# Antibody Fv variants against a PqqD family protein

The target was a PqqD family protein from Pseudomonadota: MQLSDRFAVSADVVAREVGGEMVLLDLSSGQYFGLDPVGGRIWELLAEGPRELAELCDSVEAEFEAPRDRIEADLLALAKQLKDQDLIVAA

The starting Fv, numbered sequentially along each chain, was: VH: QVQLVQSGAEVKKPGSSVKVSCKASGGSISNSVVHWVRQAPGQGLEWMGGILPIFDLIDYNQRFKGRVTITADESTSTAYMELSSLRSEDTAVYYCARTKVGDSILGPMQYWGQGTLVTVSS VL: DIVMTQTPLSLSVTPGQPASISCRSSQSLVASDGENRLHWYLQKPGQSPQLLIYFASNRASGVPDRFSGSGSGTDFTLKISRVEAEDVGVYYCMQSIQNPRTFGQGTKLEIK

Modelled complex:
């Protein structure tokens, strides 16, 4: 998993914001997943179209106060989790 | 304990509509699928459609050709099924059934209402 | 639509004897998580259906251990090791892998 990797949301996933958090449902497995507000924002950006993880880091850095190296580490970890659950796919 | 309580039996004329309610006790219906299943006298079970309120996901059995409308009122924990343009062959017991909260939407229908008999006759 | 075919459609069993019901689907019932989306229900006379077995082989809460489910893909079996009088009714398999949800035709179990 590298910041140059490009992902899109899975076509089988629907999402809805509830109480400030993002709830995902994978229609192919029937499983629910939750994202915190930062993760939910990342999901919204990916839902607009395929993106490199570096582009997502740029957006998070612009919207949130955090060091770039922390943003990159957290985003790589999140992307791995989403990919491992088949919620995002290589684009 | 989850209970599903349905509205009472109805006698209807052909061409009219019926709306059956299904009230869940013991919790919200927002994050579980509420299914509607009917059973004509002496016959098997036929799925009519289902609703997942949290995502506004509604799907229908195409055999009803748009005669079925399924809705939910999350504030009262009540789901509704309306069947229009009634025919004599729509005489059946209509059940609501629900997956367990937090389980997969591809899970079983675990909780069943008591059934509502709808009789369509002239 | 996924067609669910049960055999036999009726069976008559002496109390204490085993019973076996087959369910075959027209398509695989394995979801992306590897689990079979096949369930068994019992409808006792005058009652709503009740869940017996979910995901092919898991007993629902309160279901006696004389009930067991097996199978995978397209071929599934419900077994009752020793039939009791309270087991009388109609047994249905149901697939939940896709809409429309579909049921088998039902198997009526009677006591001799």
């Amino acid at each position: 998993m590298q910041l140059s990797d490009r992902f899109a949301v899975s076509a089988d996933v629907v999402a809805r914001e509830v109480g400030g958090e993002m709830v995902l449902l994978d229609l192919s497995s029937g499983q629910y997943f939750g994202l915190d507000p930062v993760g939910g924002r990342i999901w919204e950006l990916l839902a607009e179209g395929p993106r490199e993880l570096a582009e997502l880091c740029d957006s998070v850095e612009a919207e949130f106060e955090a060091p770039r190296d922390r943003i990159e580490a957290d985003l790589l970890a999140l992307a791995k989790q989403l990919k491992d659950q088949d919620l995002i796919v290589a684009a | 304990q989850v209970q599903l309580v349905q509205s009472g039996a109805e006698v209807k004329k052909p061409g009219s509509s019926v709306k059956v309610s299904c009230k869940a006790s013991g919790g919200s219906i927002s994050n579980s699928v509420v299914h509607w299943v009917r059973q004509a006298p002496g016959q098997g079970l036929e799925w009519m459609g289902g609703i997942l309120p949290i995502f506004d996901l509604i799907d229908y059995n195409q055999r009803f050709k748009g005669r079925v409308t399924i809705t939910a009122d999350e504030s009262t924990s009540t789901a509704y099924m309306e069947l229009s343009s009634l025919r004599s062959e729509d005489t059946a017991v209509y059940y609501c059934a629900r997956t367990k909260v937090g389980d997969s939407i591809l899970g079983p229908m675990q909780y069943w209402g008591q059934g509502t008999l709808v009789t369509v006759s002239s | 639509d996924i067609v669910m075919t049960q055999t036999p459609l009726s069976l008559s069993v002496t109390p204490g004897q085993p019973a076996s019901i087959s369910c075959r689907s027209s398509q695989s019932l394995v979801a992306s998580d590897g689990e079979n989306r096949l369930h068994w229900y019992l409808q006792k006379p005058g009652q709503s259906p009740q869940l017996l077995i979910y995901f092919a082989s898991n007993r629902a809460s309160g279901v006696p251990d004389r009930f067991s489910g097996s199978g995978s893909g397209t071929d599934f079996t419900l077994k009752i090791s020793r039939v009791e009088a309270e087991d009388v009714g109609v047994y249905y398999c149901m697939q939940s892998i896709q809409n429309p949800r579909t049921f088998g035709q039902g198997t009526k179990l009677e006591i001799k």

All structures and outcomes described here came from computation, not from measurement.

## The CDR-H2 tip and neighbouring loops

Trial 1 made heavy-chain F55V + S104H. Phe55 had rested against target Val14, Ala15, Arg16, Val23, Leu25 and Tyr32, while Ser104 had hydrogen-bonded to the backbone of target Ser29 and Gly30. The variant scored far below its parent, the starting design. No reliable pose emerged, but valine was probably too small to cover the strand surface beneath the ring.

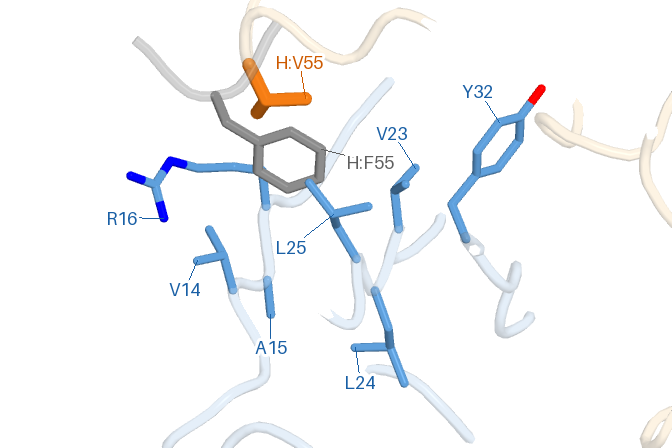
Heavy-chain F55V, with the old side chain gray, the new one orange, and target residues including Val14, Val23 and Leu25 blue. Here and below, any dashes link polar atoms that lie close in one sampled model; the text counts only contacts that most of the models share.

Trial 2, heavy-chain F55D + D103V, replaced the same ring along with Asp103, which had only grazed target Gly30 and Tyr32. The pair was predicted to weaken binding greatly. The pose was uncertain, though burying a charge on a largely nonpolar patch would likely be costly.

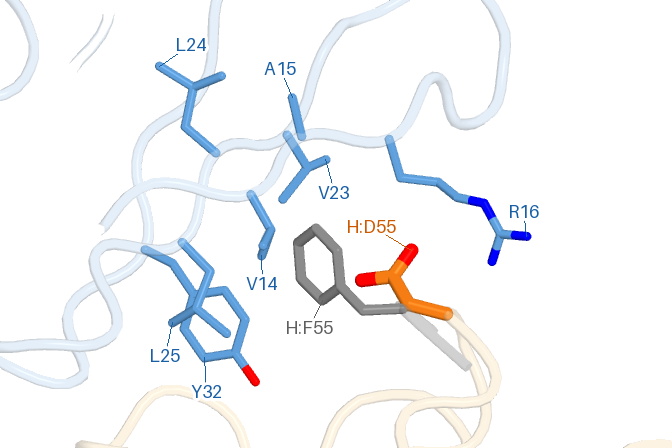
Heavy-chain F55D, overlaid on the parent's pose, near target Val14, Val23 and Leu25.

Trial 3 combined heavy-chain I54V + light-chain S32M. Ile54 had touched target Val18 and made a backbone hydrogen bond to target Arg16; Ser32 had hydrogen-bonded to target Ser28 and Ser29. This was a poorer predicted binder, with no dependable placement. Reduced packing or the missing hydroxyl could have been responsible.

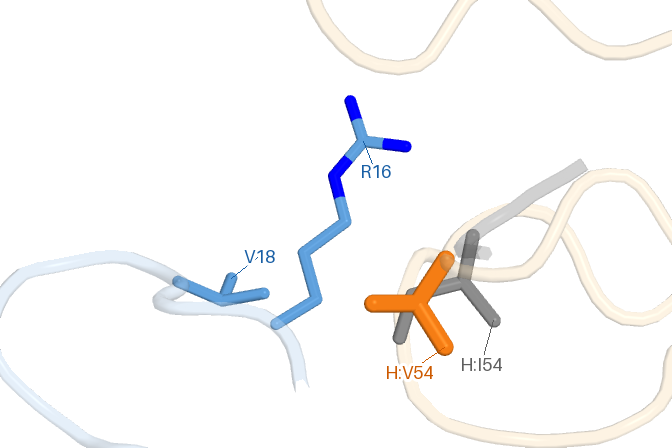
Heavy-chain I54V beside target Arg16 and Val18.

In trial 4, heavy-chain F55N + D56S changed the strand-facing ring and Asp56, which had brushed target Arg16. It scored far below the parent, and its contacts could not be assigned. Small or polar replacements for Phe55 had all fared badly, suggesting a need for hydrophobic bulk, although each came with another edit.

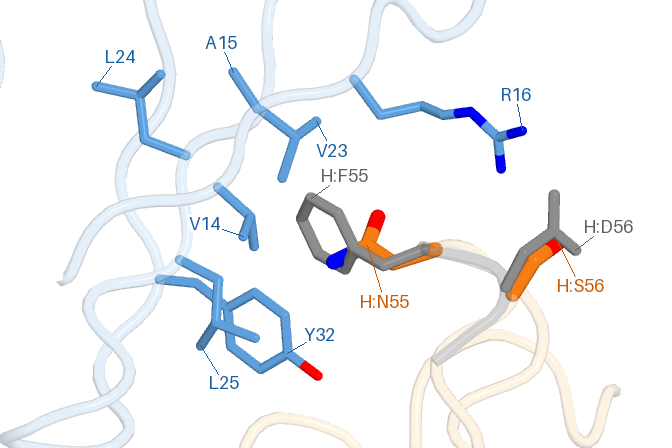
Heavy-chain F55N + D56S, overlaid on the parent's pose, near target Arg16, Val23 and Leu25.

## Around the target's Leu27–Gly30 turn

Trial 5, heavy-chain S104N + light-chain S32Y, replaced serines that had hydrogen-bonded along target Ser28 to Gly30. Predicted binding was essentially unchanged, and the parent stayed. Asn104 bonded to the target's Ser29 backbone, Tyr32 of the light chain lay against target Ser28 and Ser29, and heavy-chain Phe55 reached target Leu24. New packing may have offset the lost hydrogen bonds.

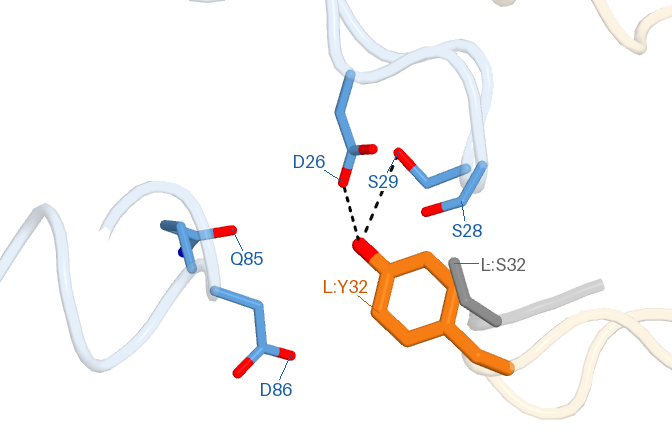
Light-chain S32Y near target Asp26, Ser28 and Ser29.

Trial 6 made heavy-chain S104T + I105H. Ser104 had bonded to the turn, while Ile105 had nestled against target Leu25, Gly30 and Tyr32 and paired with the Gly30 backbone. The edits were predicted to weaken binding. No trustworthy pose resulted, but polar histidine plausibly suited that nonpolar site less well.

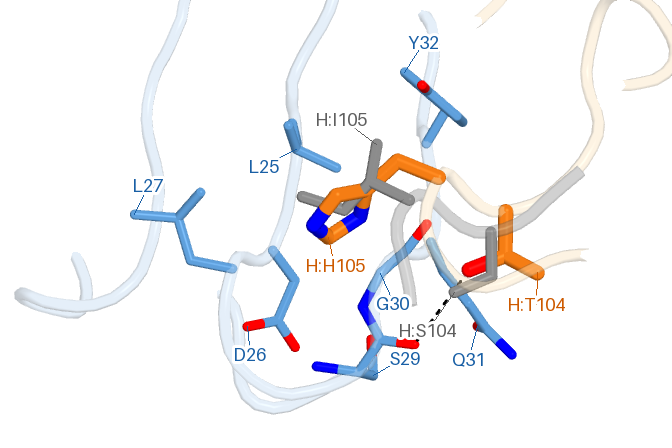
Heavy-chain S104T + I105H near target Leu25, Gly30 and Tyr32.

Trial 7 tested heavy-chain D56Q + L106I. Asp56 had skimmed target Arg16, and Leu106 had covered target Ser29 and Gly30. The variant scored below the parent and could not be placed with confidence. Isoleucine, branching closer to the backbone, may have fitted the turn awkwardly.

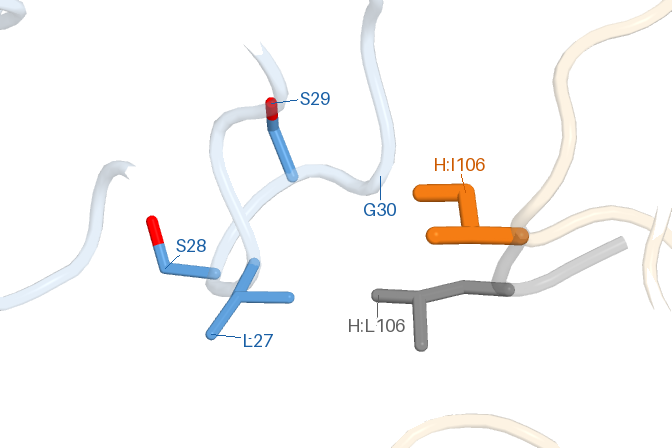
Heavy-chain L106I, overlaid on the parent's pose, beside target Leu27 to Gly30.

Trial 8 made heavy-chain N31L + L106F. Asn31 had formed a backbone hydrogen bond to target Tyr32, and Leu106 had sat on the turn. A far better predicted binder resulted and became the parent. Leu31 packed against target Tyr32, Phe106 covered target Ser29 and Gly30, and heavy-chain Ile54 gained target Val23. Heavy-chain Phe55 and Ser104 lost packing on target Tyr32 and Gly30 respectively, and light-chain Ser32 lost its bond to target Ser28. A flat ring over glycine's exposed backbone, extra hydrophobic contact with the tyrosine, or both likely outweighed those losses.

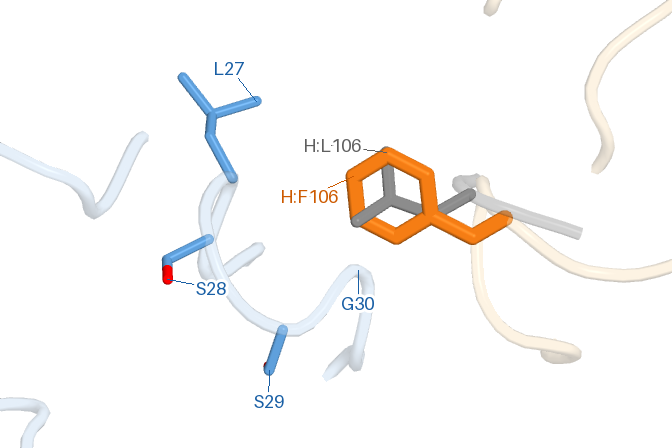
Heavy-chain L106F beside target Leu27 to Gly30.

In trial 9, heavy-chain I105V + F106L shrank the side chains touching target Leu25, Ser29, Gly30 and Tyr32. It scored far below the new parent. Both replacements kept the same partners, and hydrogen bonds even appeared from heavy-chain Leu31 and light-chain Ser32 and Arg37. The contacts alone did not explain the drop; the smaller side chains perhaps buried less surface.

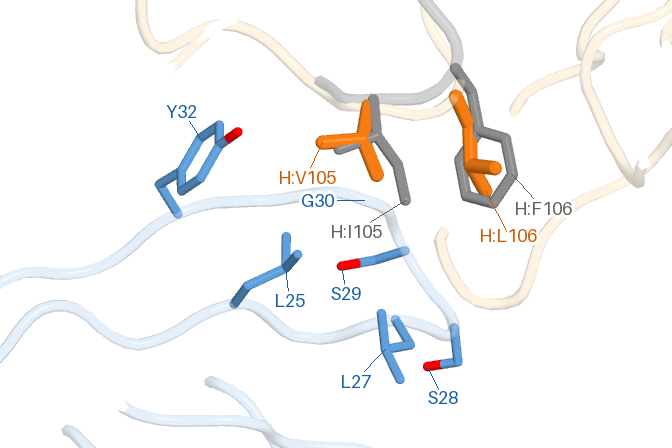
Heavy-chain I105V + F106L near target Leu25, Ser29, Gly30 and Tyr32.

## Target Tyr32, the strand face and the adjoining turn

Trial 10, heavy-chain L31P + L52I, changed leucines that had both leaned on target Tyr32. It was predicted to strengthen binding and was carried forward. Pro31 kept that contact, Ile52 only grazed target Leu25 and Tyr32, and heavy-chain Phe55 regained the tyrosine. The loops may have settled more snugly around it.

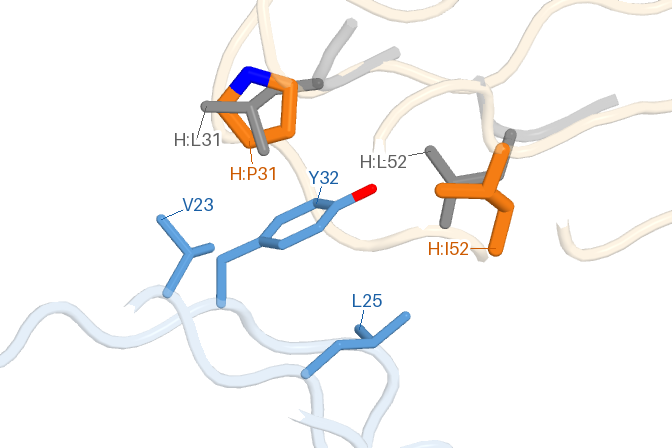
Heavy-chain L31P + L52I near target Val23, Leu25 and Tyr32.

Trial 11 paired heavy-chain I54L + light-chain R37Q. Ile54 had contacted target Arg16, Val18 and Val23, whereas Arg37 had scarcely reached target Ser28 and Ser29. The variant scored about level with the parent and was not kept. Leu54 retained the Arg16 backbone bond and Val23 packing, and Gln37 made no persistent contact. Leucine appeared adequate, and the light-chain arginine dispensable.

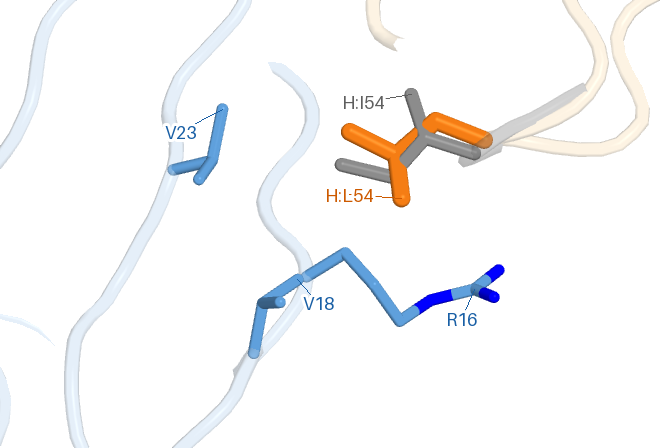
Heavy-chain I54L beside target Arg16, Val18 and Val23.

Trial 12 made heavy-chain P31G + I105M. Both old residues had touched target Tyr32, with Ile105 also meeting target Leu25 and Gly30. Predicted binding weakened sharply. Gly31 hardly reached Tyr32, and Met105 exchanged it for target Leu27, so uncovering the tyrosine was a likely cause.

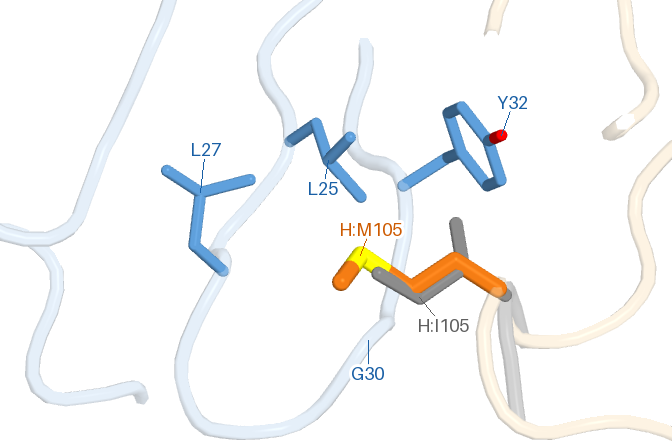
Heavy-chain I105M among target Leu25, Leu27, Gly30 and Tyr32.

Trial 13, heavy-chain P31F + I54E, replaced the proline on target Tyr32 and the isoleucine on target Val18 and Val23. It gave a poorer predicted binder. Phe31 spanned those same target residues, while Glu54 kept only the backbone bond to target Arg16. A charge beside the valines, or crowding by the new ring, may have been unfavorable.

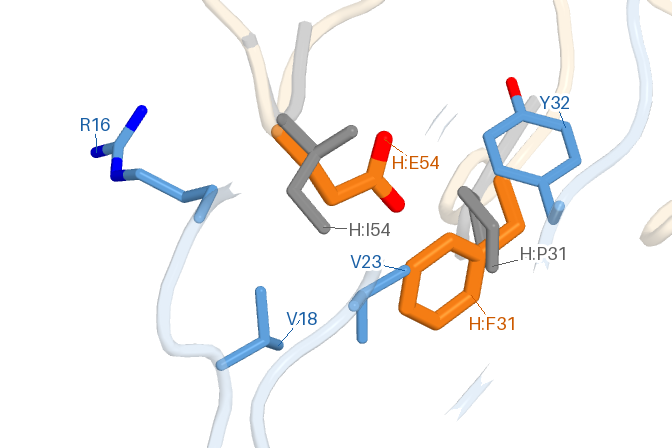
Heavy-chain P31F + I54E near target Arg16, Val18, Val23 and Tyr32.

Trial 14 tested heavy-chain S104T + F106W. Ser104 had bonded to the target's Gly30 backbone, and Phe106 had lain over target Ser29 and Gly30. The pair scored far below the parent. Thr104 bonded to the Ser29 backbone and touched Gly30, while Trp106 traded its packing for hydrogen bonds to the backbone of target Leu27 and Ser28. The larger ring probably could not lie flat, though threonine may have shared the blame.

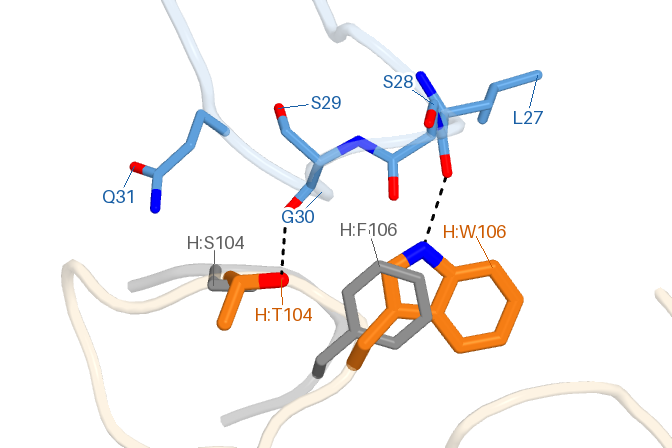
Heavy-chain S104T + F106W beside target Leu27 to Gln31.

Trial 15 made heavy-chain P31L + V101A. Pro31 had rested on target Tyr32, and Val101 had had no lasting target contact. This variant scored above the parent and replaced it. Leu31 packed against Tyr32 and added a backbone hydrogen bond to it, while Ala101 stayed out of steady contact. Restoring the backbone NH that proline lacks may have helped, as might an indirect effect of alanine on CDR-H3.

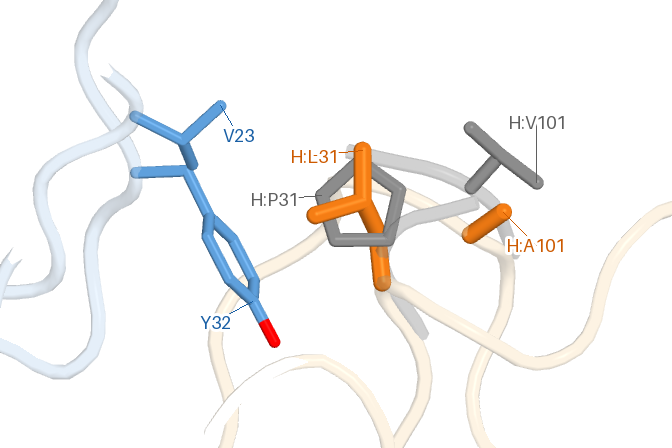
Heavy-chain P31L + V101A with target Val23 and Tyr32.

Trial 16 introduced heavy-chain I52M + I54M. Ile52 had lightly touched target Leu25 and Tyr32, and Ile54 had engaged target Arg16, Val18 and Val23. The edits were predicted to weaken binding. Met54 kept its partners and Met52 brushed target Leu25 and Leu27, but heavy-chain Leu31 lost its bond to target Tyr32. Flexible methionines may have supported the loops less firmly.

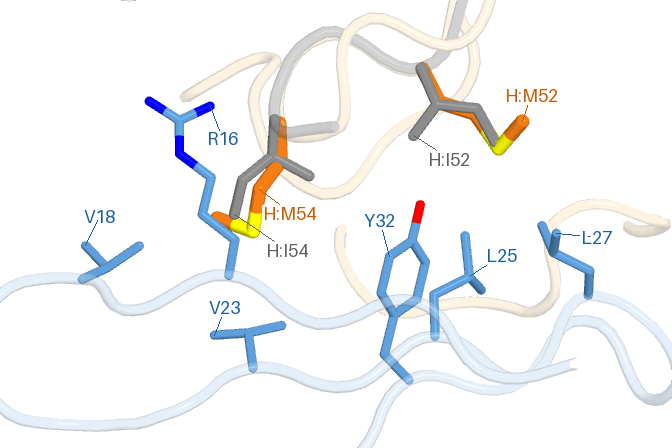
Heavy-chain I52M + I54M near target Arg16, Val18, Val23 and Leu25.

## The whole interface

The best design came from trial 15, carried heavy-chain N31L + L52I + V101A + L106F, and scored far above the start: VH: QVQLVQSGAEVKKPGSSVKVSCKASGGSISLSVVHWVRQAPGQGLEWMGGIIPIFDLIDYNQRFKGRVTITADESTSTAYMELSSLRSEDTAVYYCARTKAGDSIFGPMQYWGQGTLVTVSS VL: DIVMTQTPLSLSVTPGQPASISCRSSQSLVASDGENRLHWYLQKPGQSPQLLIYFASNRASGVPDRFSGSGSGTDFTLKISRVEAEDVGVYYCMQSIQNPRTFGQGTKLEIK

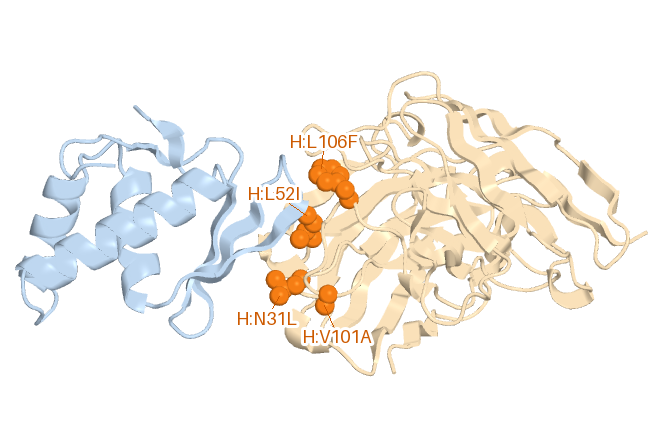
The final complex, with the target pale blue, the binder pale orange and side chains differing from the start as orange spheres.

The heavy chain carried this confidently modelled interface. On the target's strands, the predictions favored aromatic Phe55 over the patch around target Val14, Val23 and Leu25, flanked by heavy-chain Leu57 on Val14. At heavy-chain position 54 they favored isoleucine or leucine, with a backbone bond to target Arg16. Around target Tyr32 and the turn, they favored heavy-chain Leu31 and Ile105 against the tyrosine, backbone pairing of Ile105 with target Gly30, and heavy-chain Phe106 across target Ser29 and Gly30.

Because edits came in pairs, individual preferences remained inferences. On the heavy chain, the predictions argued against small or polar residues at 55, a negative charge at 54, glycine at 31, valine, histidine or methionine at 105, and tryptophan or a smaller aliphatic residue at 106. Overall, they favored closely fitted hydrophobic side chains over additional hydrogen bonds to the turn.